Q: The target is a hemerythrin-like domain-containing protein from Actinomycetota.

Target sequence: MKRSAALASLSRDHHQALAVAQRLRRATGKTAAGAREAFLTYWSEHGSLHFRLEEEILLPGYAAHGDAHHPVVLAVLGDHVEIRRLADGLAGGGATPSIDALHELGGRLAAHVRLEERELFPIIEAAVPAPELTALAERLERAEDAV

Starting binder: DEEEERRRRYEKYLKFRAFMRLFRKFAKFLSRLLRKNPDSLSAIELIKYFRKFFEQFTKNGGDVDGFSEEFRRYFKDYYDDDDDDDDDFDDDDQ

Structure prediction before any mutation:
């Protein structure tokens, strides 16, 4: 099934997340500080807002129509907690972070994006009628533009 | 009856949105805990307890007031009532 235009803005945000995840996963001793800074810039400018839009607009909109406690929704929320934990750990650490920590964060971020694209978004698109999905998209864009 | 169905869906939306505010407080609480104690086993335990609470929420029909008090009992040393002041997105009539 073709991806709804309503979720396209979130899918575009995922391209940035995957690019940063790749830098994290490829980090070496020479690139670790740069990978850390790239993630922290991404997180402050895009990533934390992306999580809040999903939590405060997308998922409540889905919950009106679908199973709010779907195992995939639980998995997505678990990832949001874990990635915030890892992001805070990276921000609070030294300028030269552990390579293993960078690789772990990159792997989890990439897997999280795939979970949303492959499983969460199709569930939402199947549960939410098209007019209401369009209205959700408009709310998501307004909230993003208000930042 | 379409009007009743719309009202029920809006009530589901509101209940889940209220639950997501509790989730956001949990996410902020965890971030503060990990800044102070990066290797804390209690942070891992709190994640497990929150997922268990979310599963019980599904079984009990979505009473977020019960979650708020139980949340405080499990996290009382780290819970900060000043974090209740923030709702980052104003509602549309959806």
């Amino acid at each position: 099934m073709k991806r709804s235009a309503a979720l396209a803005s979130l899918s575009r945000d995922h391209h940035q997340a995957l690019a940063v995840a790749q830098r994290l996963r490829r980090a070496t001793g020479k690139t670790a500080a740069g990978a850390r800074e790239a993630f922290l810039t991404y997180w402050s400018e895009h990533g934390s807002l992306h999580f809040r839009l999903e939590e405060e607009i997308l998922l409540p909109g889905y919950a009106a129509h679908g199973d709010a406690h779907h195992p995939v929704v639980l998995a997505v929320l678990g990832d949001h907690v874990e990635i915030r934990r890892l992001a805070d750990g990276l921000a609070g650490g030294g300028a030269t972070p552990s390579i293993d920590a960078l690789h772990e964060l990159g792997g989890r971020l990439a897997a999280h994006v795939r979970l949303e694209e492959r499983e969460l978004f199709p569930i939402i698109e199947a549960a939410v009628p098209a007019p209401e999905l369009t209205a959700l998209a408009e709310r998501l864009e307004r909230a993003e533009d208000a930042v | 009856d379409e009007e009743e169905e719309r009202r029920r869906r809006y009530e589901k939306y509101l209940k889940f949105r209220a639950f997501m505010r509790l989730f956001r407080k949990f996410a902020k609480f965890l971030s503060r805990l990990l800044r102070k104690n990066p290797d804390s086993l209690s942070a891992i335990e709190l994640i497990k307890y929150f997922r268990k609470f979310f599963e019980q929420f599904t079984k009990n029909g979505g009473d977020v007031d019960g979650f708020s008090e139980e949340f405080r009992r499990y996290f009382k040393d780290y819970y900060d009532d000043d974090d209740d002041d923030d709702d980052d997105f104003d509602d549309d009539d959806q």

All structures and binding changes here come from a model's predictions for each variant, not from measurement.

If I introduce Y13E, I47L and Q56E into the binder, does predicted binding go down?

A: Yes, it drops. In the first helix, E13 stays against target P60 and trades a hydrogen bond with R139 for a salt bridge. In the second, L47 meets target G78 where I47 grazed V81, and position 56 stays off the interface. Binder R24 stops leaning on target E56. No single replacement can be blamed, and the starting binder remains the parent.

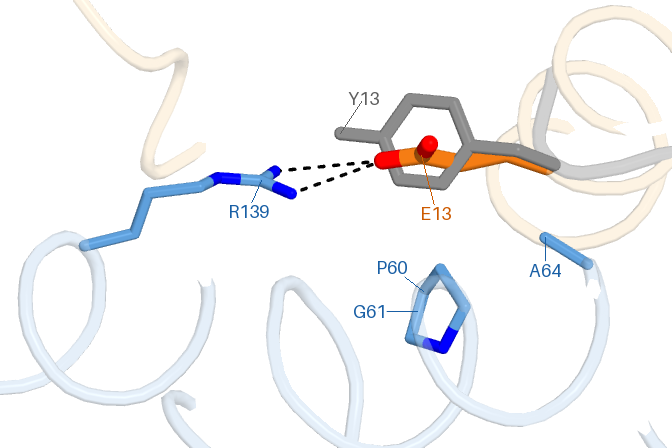
Y13E near target P60, G61, A64 and R139, with the old side chain gray, the new one orange and target residues blue. Each close-up shows one of several predicted models, with close polar atoms joined by dashes; a bond that most other predictions lack is treated as absent in the text.

Q: Suppose K12R were introduced. What would happen to predicted binding?

A: It would probably weaken. Arginine keeps lysine's contact with target A64 and adds a hydrogen bond to its backbone, so the contacts don't explain the decline. K12 stays.

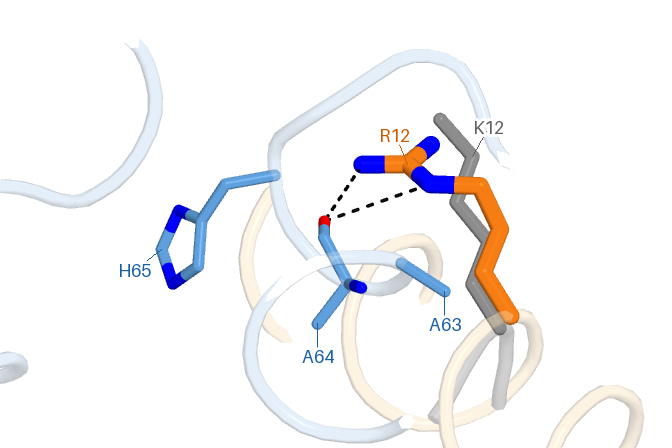
K12R beside target A63, A64 and H65.

Q: Say whether F89K raises predicted binding.

A: It does. F89, in the binder's acidic tail, lies against target L49, R52, L53, E56 and A143, whereas lysine makes no lasting contact. The binder shifts, bringing its L34 onto target V81 and its A43 onto G78, and ending a close approach between its D88 and target E56, both negative. Releasing the tail may let the helices sit better. This candidate becomes the parent.

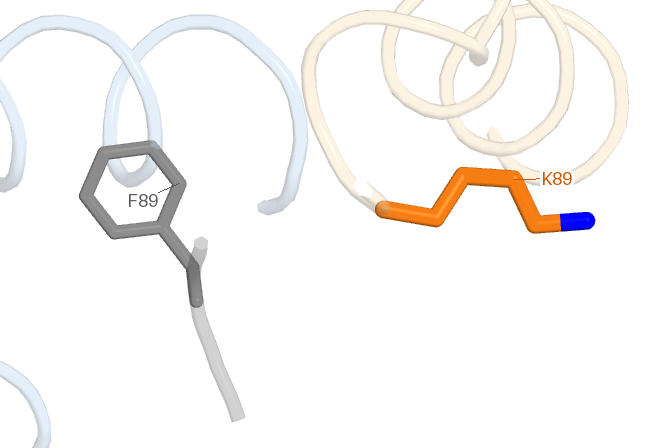
F89K, with the old binder overlaid on the new pose and no target residue near enough to draw.

Q: Label the A43F candidate as a predicted gain, loss or neutral.

A: A large loss. Alanine, in the second helix, nestles against target G78 and E82, while phenylalanine keeps only E82. Binder L30 and L34 leave target V81, and I47 leaves L77. Glycine lets a helix approach closely, so a bulky ring probably wedges the surfaces apart. A43 stays.

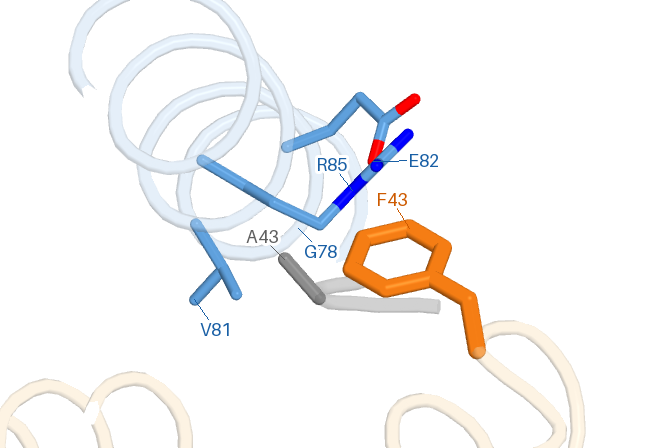
A43F near target G78, V81, E82 and R85, with the old binder overlaid on the new pose.

Q: If I introduce R17K, F19L and R51Y, does modelled binding go down?

A: No, it goes up. Y51 keeps arginine's contact with target H69 and hydrogen bond to the A68 backbone, and also reaches L74 and L77, nonpolar partners that suit a ring. K17 still touches target P60, though near the like-charged R139, and L19 gives up a faint contact with L77. Tyrosine is a plausible contributor, but its effect isn't isolated. All three enter the parent.

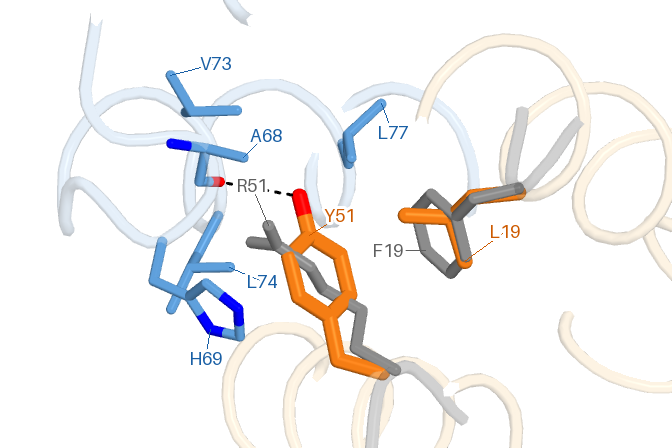
R51Y and F19L with target A68, H69, V73, L74 and L77.

Q: Suppose the binder carried S31Q. What would the model expect of binding?

A: It would likely improve. Serine, in the first helix, hydrogen-bonds to the target's V81 backbone and touches R85. Glutamine gives up that bond but lies along both R84 and R85, probably helped by its longer reach. Binder K12 also gains a hydrogen bond to the target's G66 backbone. Q31 is carried forward.

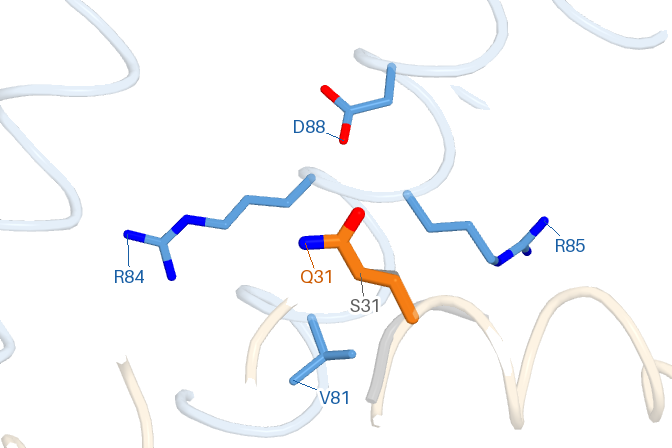
S31Q among target V81, R84, R85 and D88.

Q: Say whether E55K in the binder raises predicted binding.

A: It doesn't; it lowers it sharply. Either side chain only brushes target H69, so local contacts explain little. Farther off, binder K12 loses its bond to target G66, and binder K28 its salt bridge with target D88. The parent keeps glutamate.

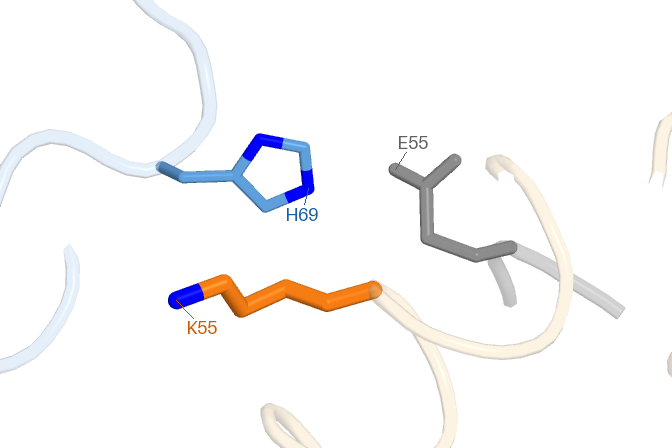
E55K near target H69, with the old binder overlaid on the new pose.

Q: Is combining L34Y, A43F and E55K a predicted gain, loss or neutral?

A: A large loss. Position 34 moves from target V81 and E82 to R85, F43 meets all three but abandons G78, and K55 still just skims H69. The binder's K12 hydrogen bond and K28 salt bridge disappear. A43F and E55K each do harm alone, so L34Y can't be judged from this. The parent stands.

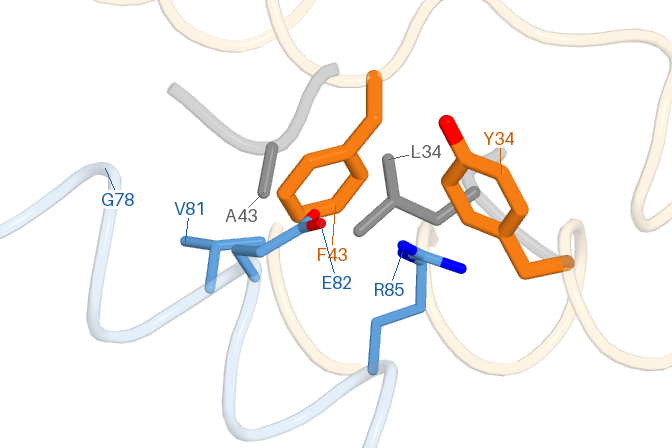
A43F and L34Y by target G78, V81, E82 and R85, with the old binder overlaid on the new pose.

Q: If I introduce I47F, does computed binding go down?

A: Yes, steeply. Isoleucine fits against target L74, L77 and G78. Phenylalanine keeps these and adds V81, but binder L30 loses V81, and the K12 and K28 polar links break. The ring may be too large for this spot between the helices. I47 stays.

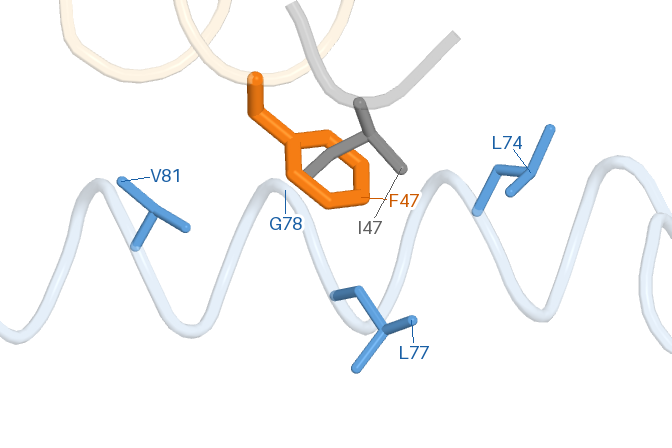
I47F against target L74, L77, G78 and V81.

Q: Suppose K17L, L30V and Q31N went in together. What would happen to predicted binding?

A: It would probably weaken greatly. L17 touches target E56 and P60 but lacks lysine's hydrogen bond to the E56 backbone. V30 still meets target V81, while the shorter N31 holds R85 and misses R84. Binder R24 also loses its salt bridge with target E56. The blame can't be divided, and none is kept.

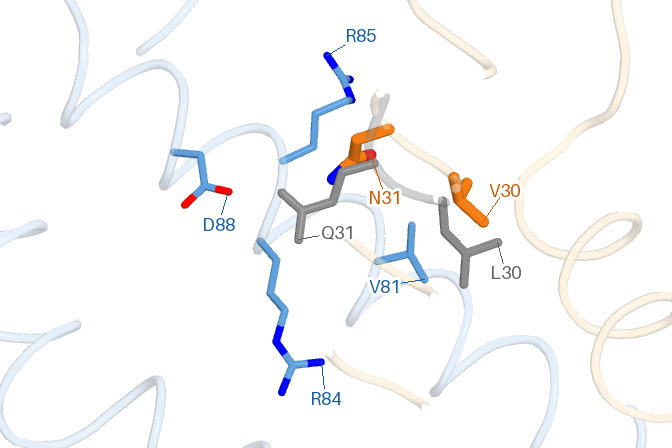
Q31N and L30V near target V81, R84, R85 and D88.

Q: Say whether Y13F raises modelled binding.

A: It doesn't; binding is about flat. Either ring rests on target P60, suggesting the hydroxyl is dispensable. Binder K12 loses target A63 and G66 here too, so those contacts seem not to be decisive. The parent keeps Y13.

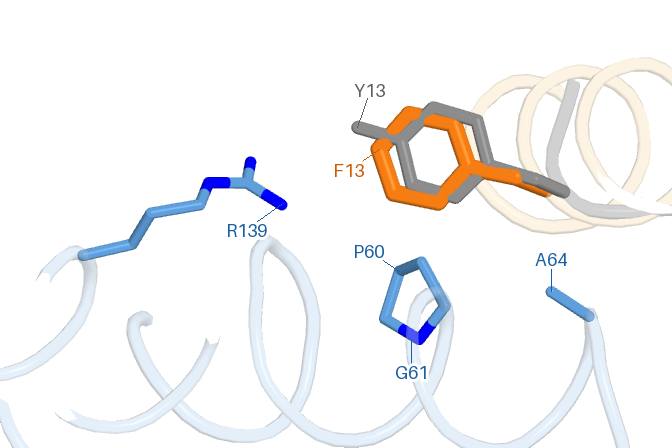
Y13F with target P60, G61, A64 and R139.

Q: Label the candidate with L19F, L34Y and A43F as a predicted gain, loss or neutral.

A: A large loss. F19 only grazes target L77. Y34 leaves V81 and E82 for a faint touch on R85, and F43 again trades G78 for V81 and R85. Crowding is a reasonable guess, since A43F alone is also costly. The parent is unchanged.

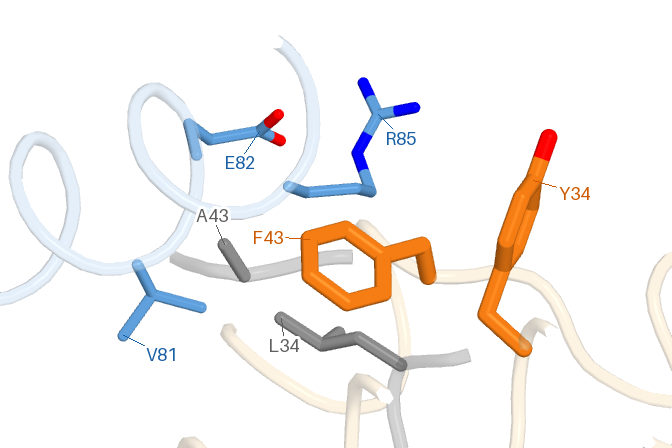
A43F and L34Y near target V81, E82 and R85, with the old binder overlaid on the new pose.

Q: If I introduce F16L, does predicted binding go down?

A: Yes, it falls a long way. The first-helix phenylalanine sits among target L59, P60, A63 and A68. With leucine, the model cannot place the binder reliably, which suggests the ring anchors it in this nonpolar patch. F16 stays.

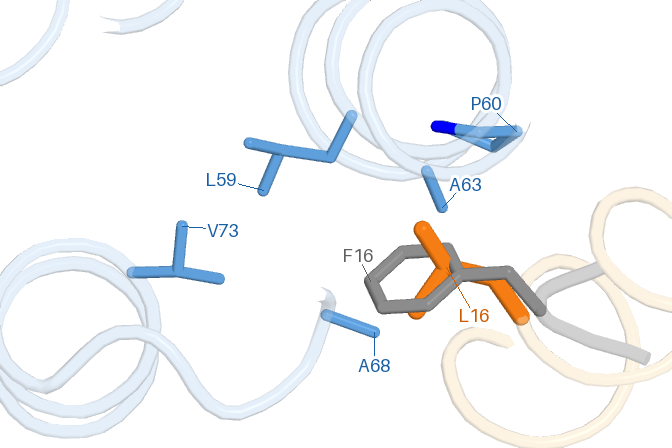
F16L with target L59, P60, A63, A68 and V73.

Q: Suppose L34Y were introduced alone. What would happen to computed binding?

A: It would probably weaken severely. Leucine rests against target V81 and E82, while tyrosine finds no stable partner. Tyrosine misses that pair in the combined candidates too, so it seems a poor shape for the site. L34 stays.

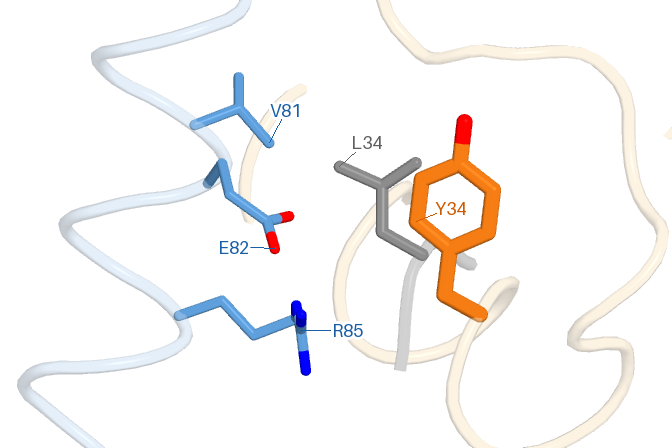
L34Y beside target V81, E82 and R85.

Q: Say whether F23L, A43F and I47F together raise predicted binding.

A: They don't; they lower it greatly. L23 keeps target L77 and V81 but loses E55, F43 leaves G78, and F47 gains V81 while losing L74. A new salt bridge from binder R24 to target E55 doesn't rescue the candidate. Both added rings are harmful alone, so F23L's own effect is unknown, and the parent stands.

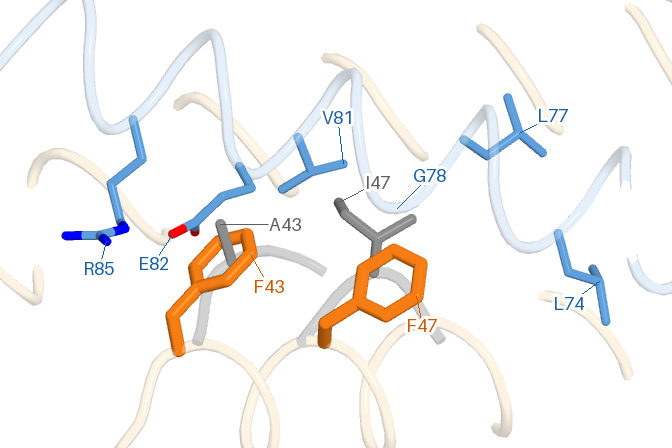
I47F and A43F with target L74, L77, G78, V81, E82 and R85, and the old binder overlaid on the new pose.

Q: Which design comes out best overall?

A: The parent carrying R17K, F19L, S31Q, R51Y and F89K. It is predicted to bind far better than the starting binder, with a confidently modelled interface.

Final sequence: DEEEERRRRYEKYLKFKALMRLFRKFAKFLQRLLRKNPDSLSAIELIKYFYKFFEQFTKNGGDVDGFSEEFRRYFKDYYDDDDDDDDDKDDDDQ

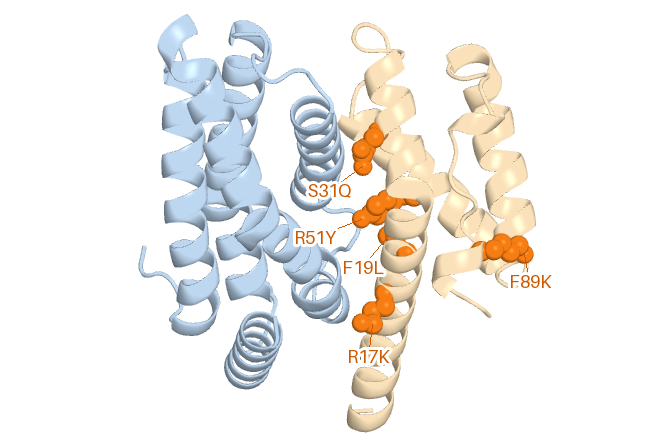
The whole final complex, with the target pale blue, the binder pale orange and side chains that differ from the start as orange spheres.

Q: What does this target want from a binder?

A: The predictions favor two helices with closely fitted nonpolar side chains. The first wants phenylalanine at 16 for the target's L59, P60, A63 and A68, a ring at 13 over P60, and leucine at 34 against V81. Binder M20, F23 and L30 line target L77 and V81, though none is tested alone. The second helix wants tiny alanine at 43 and isoleucine at 47 opposite target G78, with tyrosine at 51 plausibly helping over H69, L74 and L77.

Around this core, the predictions favor glutamine over serine at 31, alongside target R84 and R85, lysine over arginine at 12, and glutamate over lysine at 55. Binder R24 and K28 supply positive partners for target E56 and D88. They disfavor aromatic rings at 34, 43 and 47, shrinking F16 to leucine, and a phenylalanine at 89 that holds the acidic tail against the target.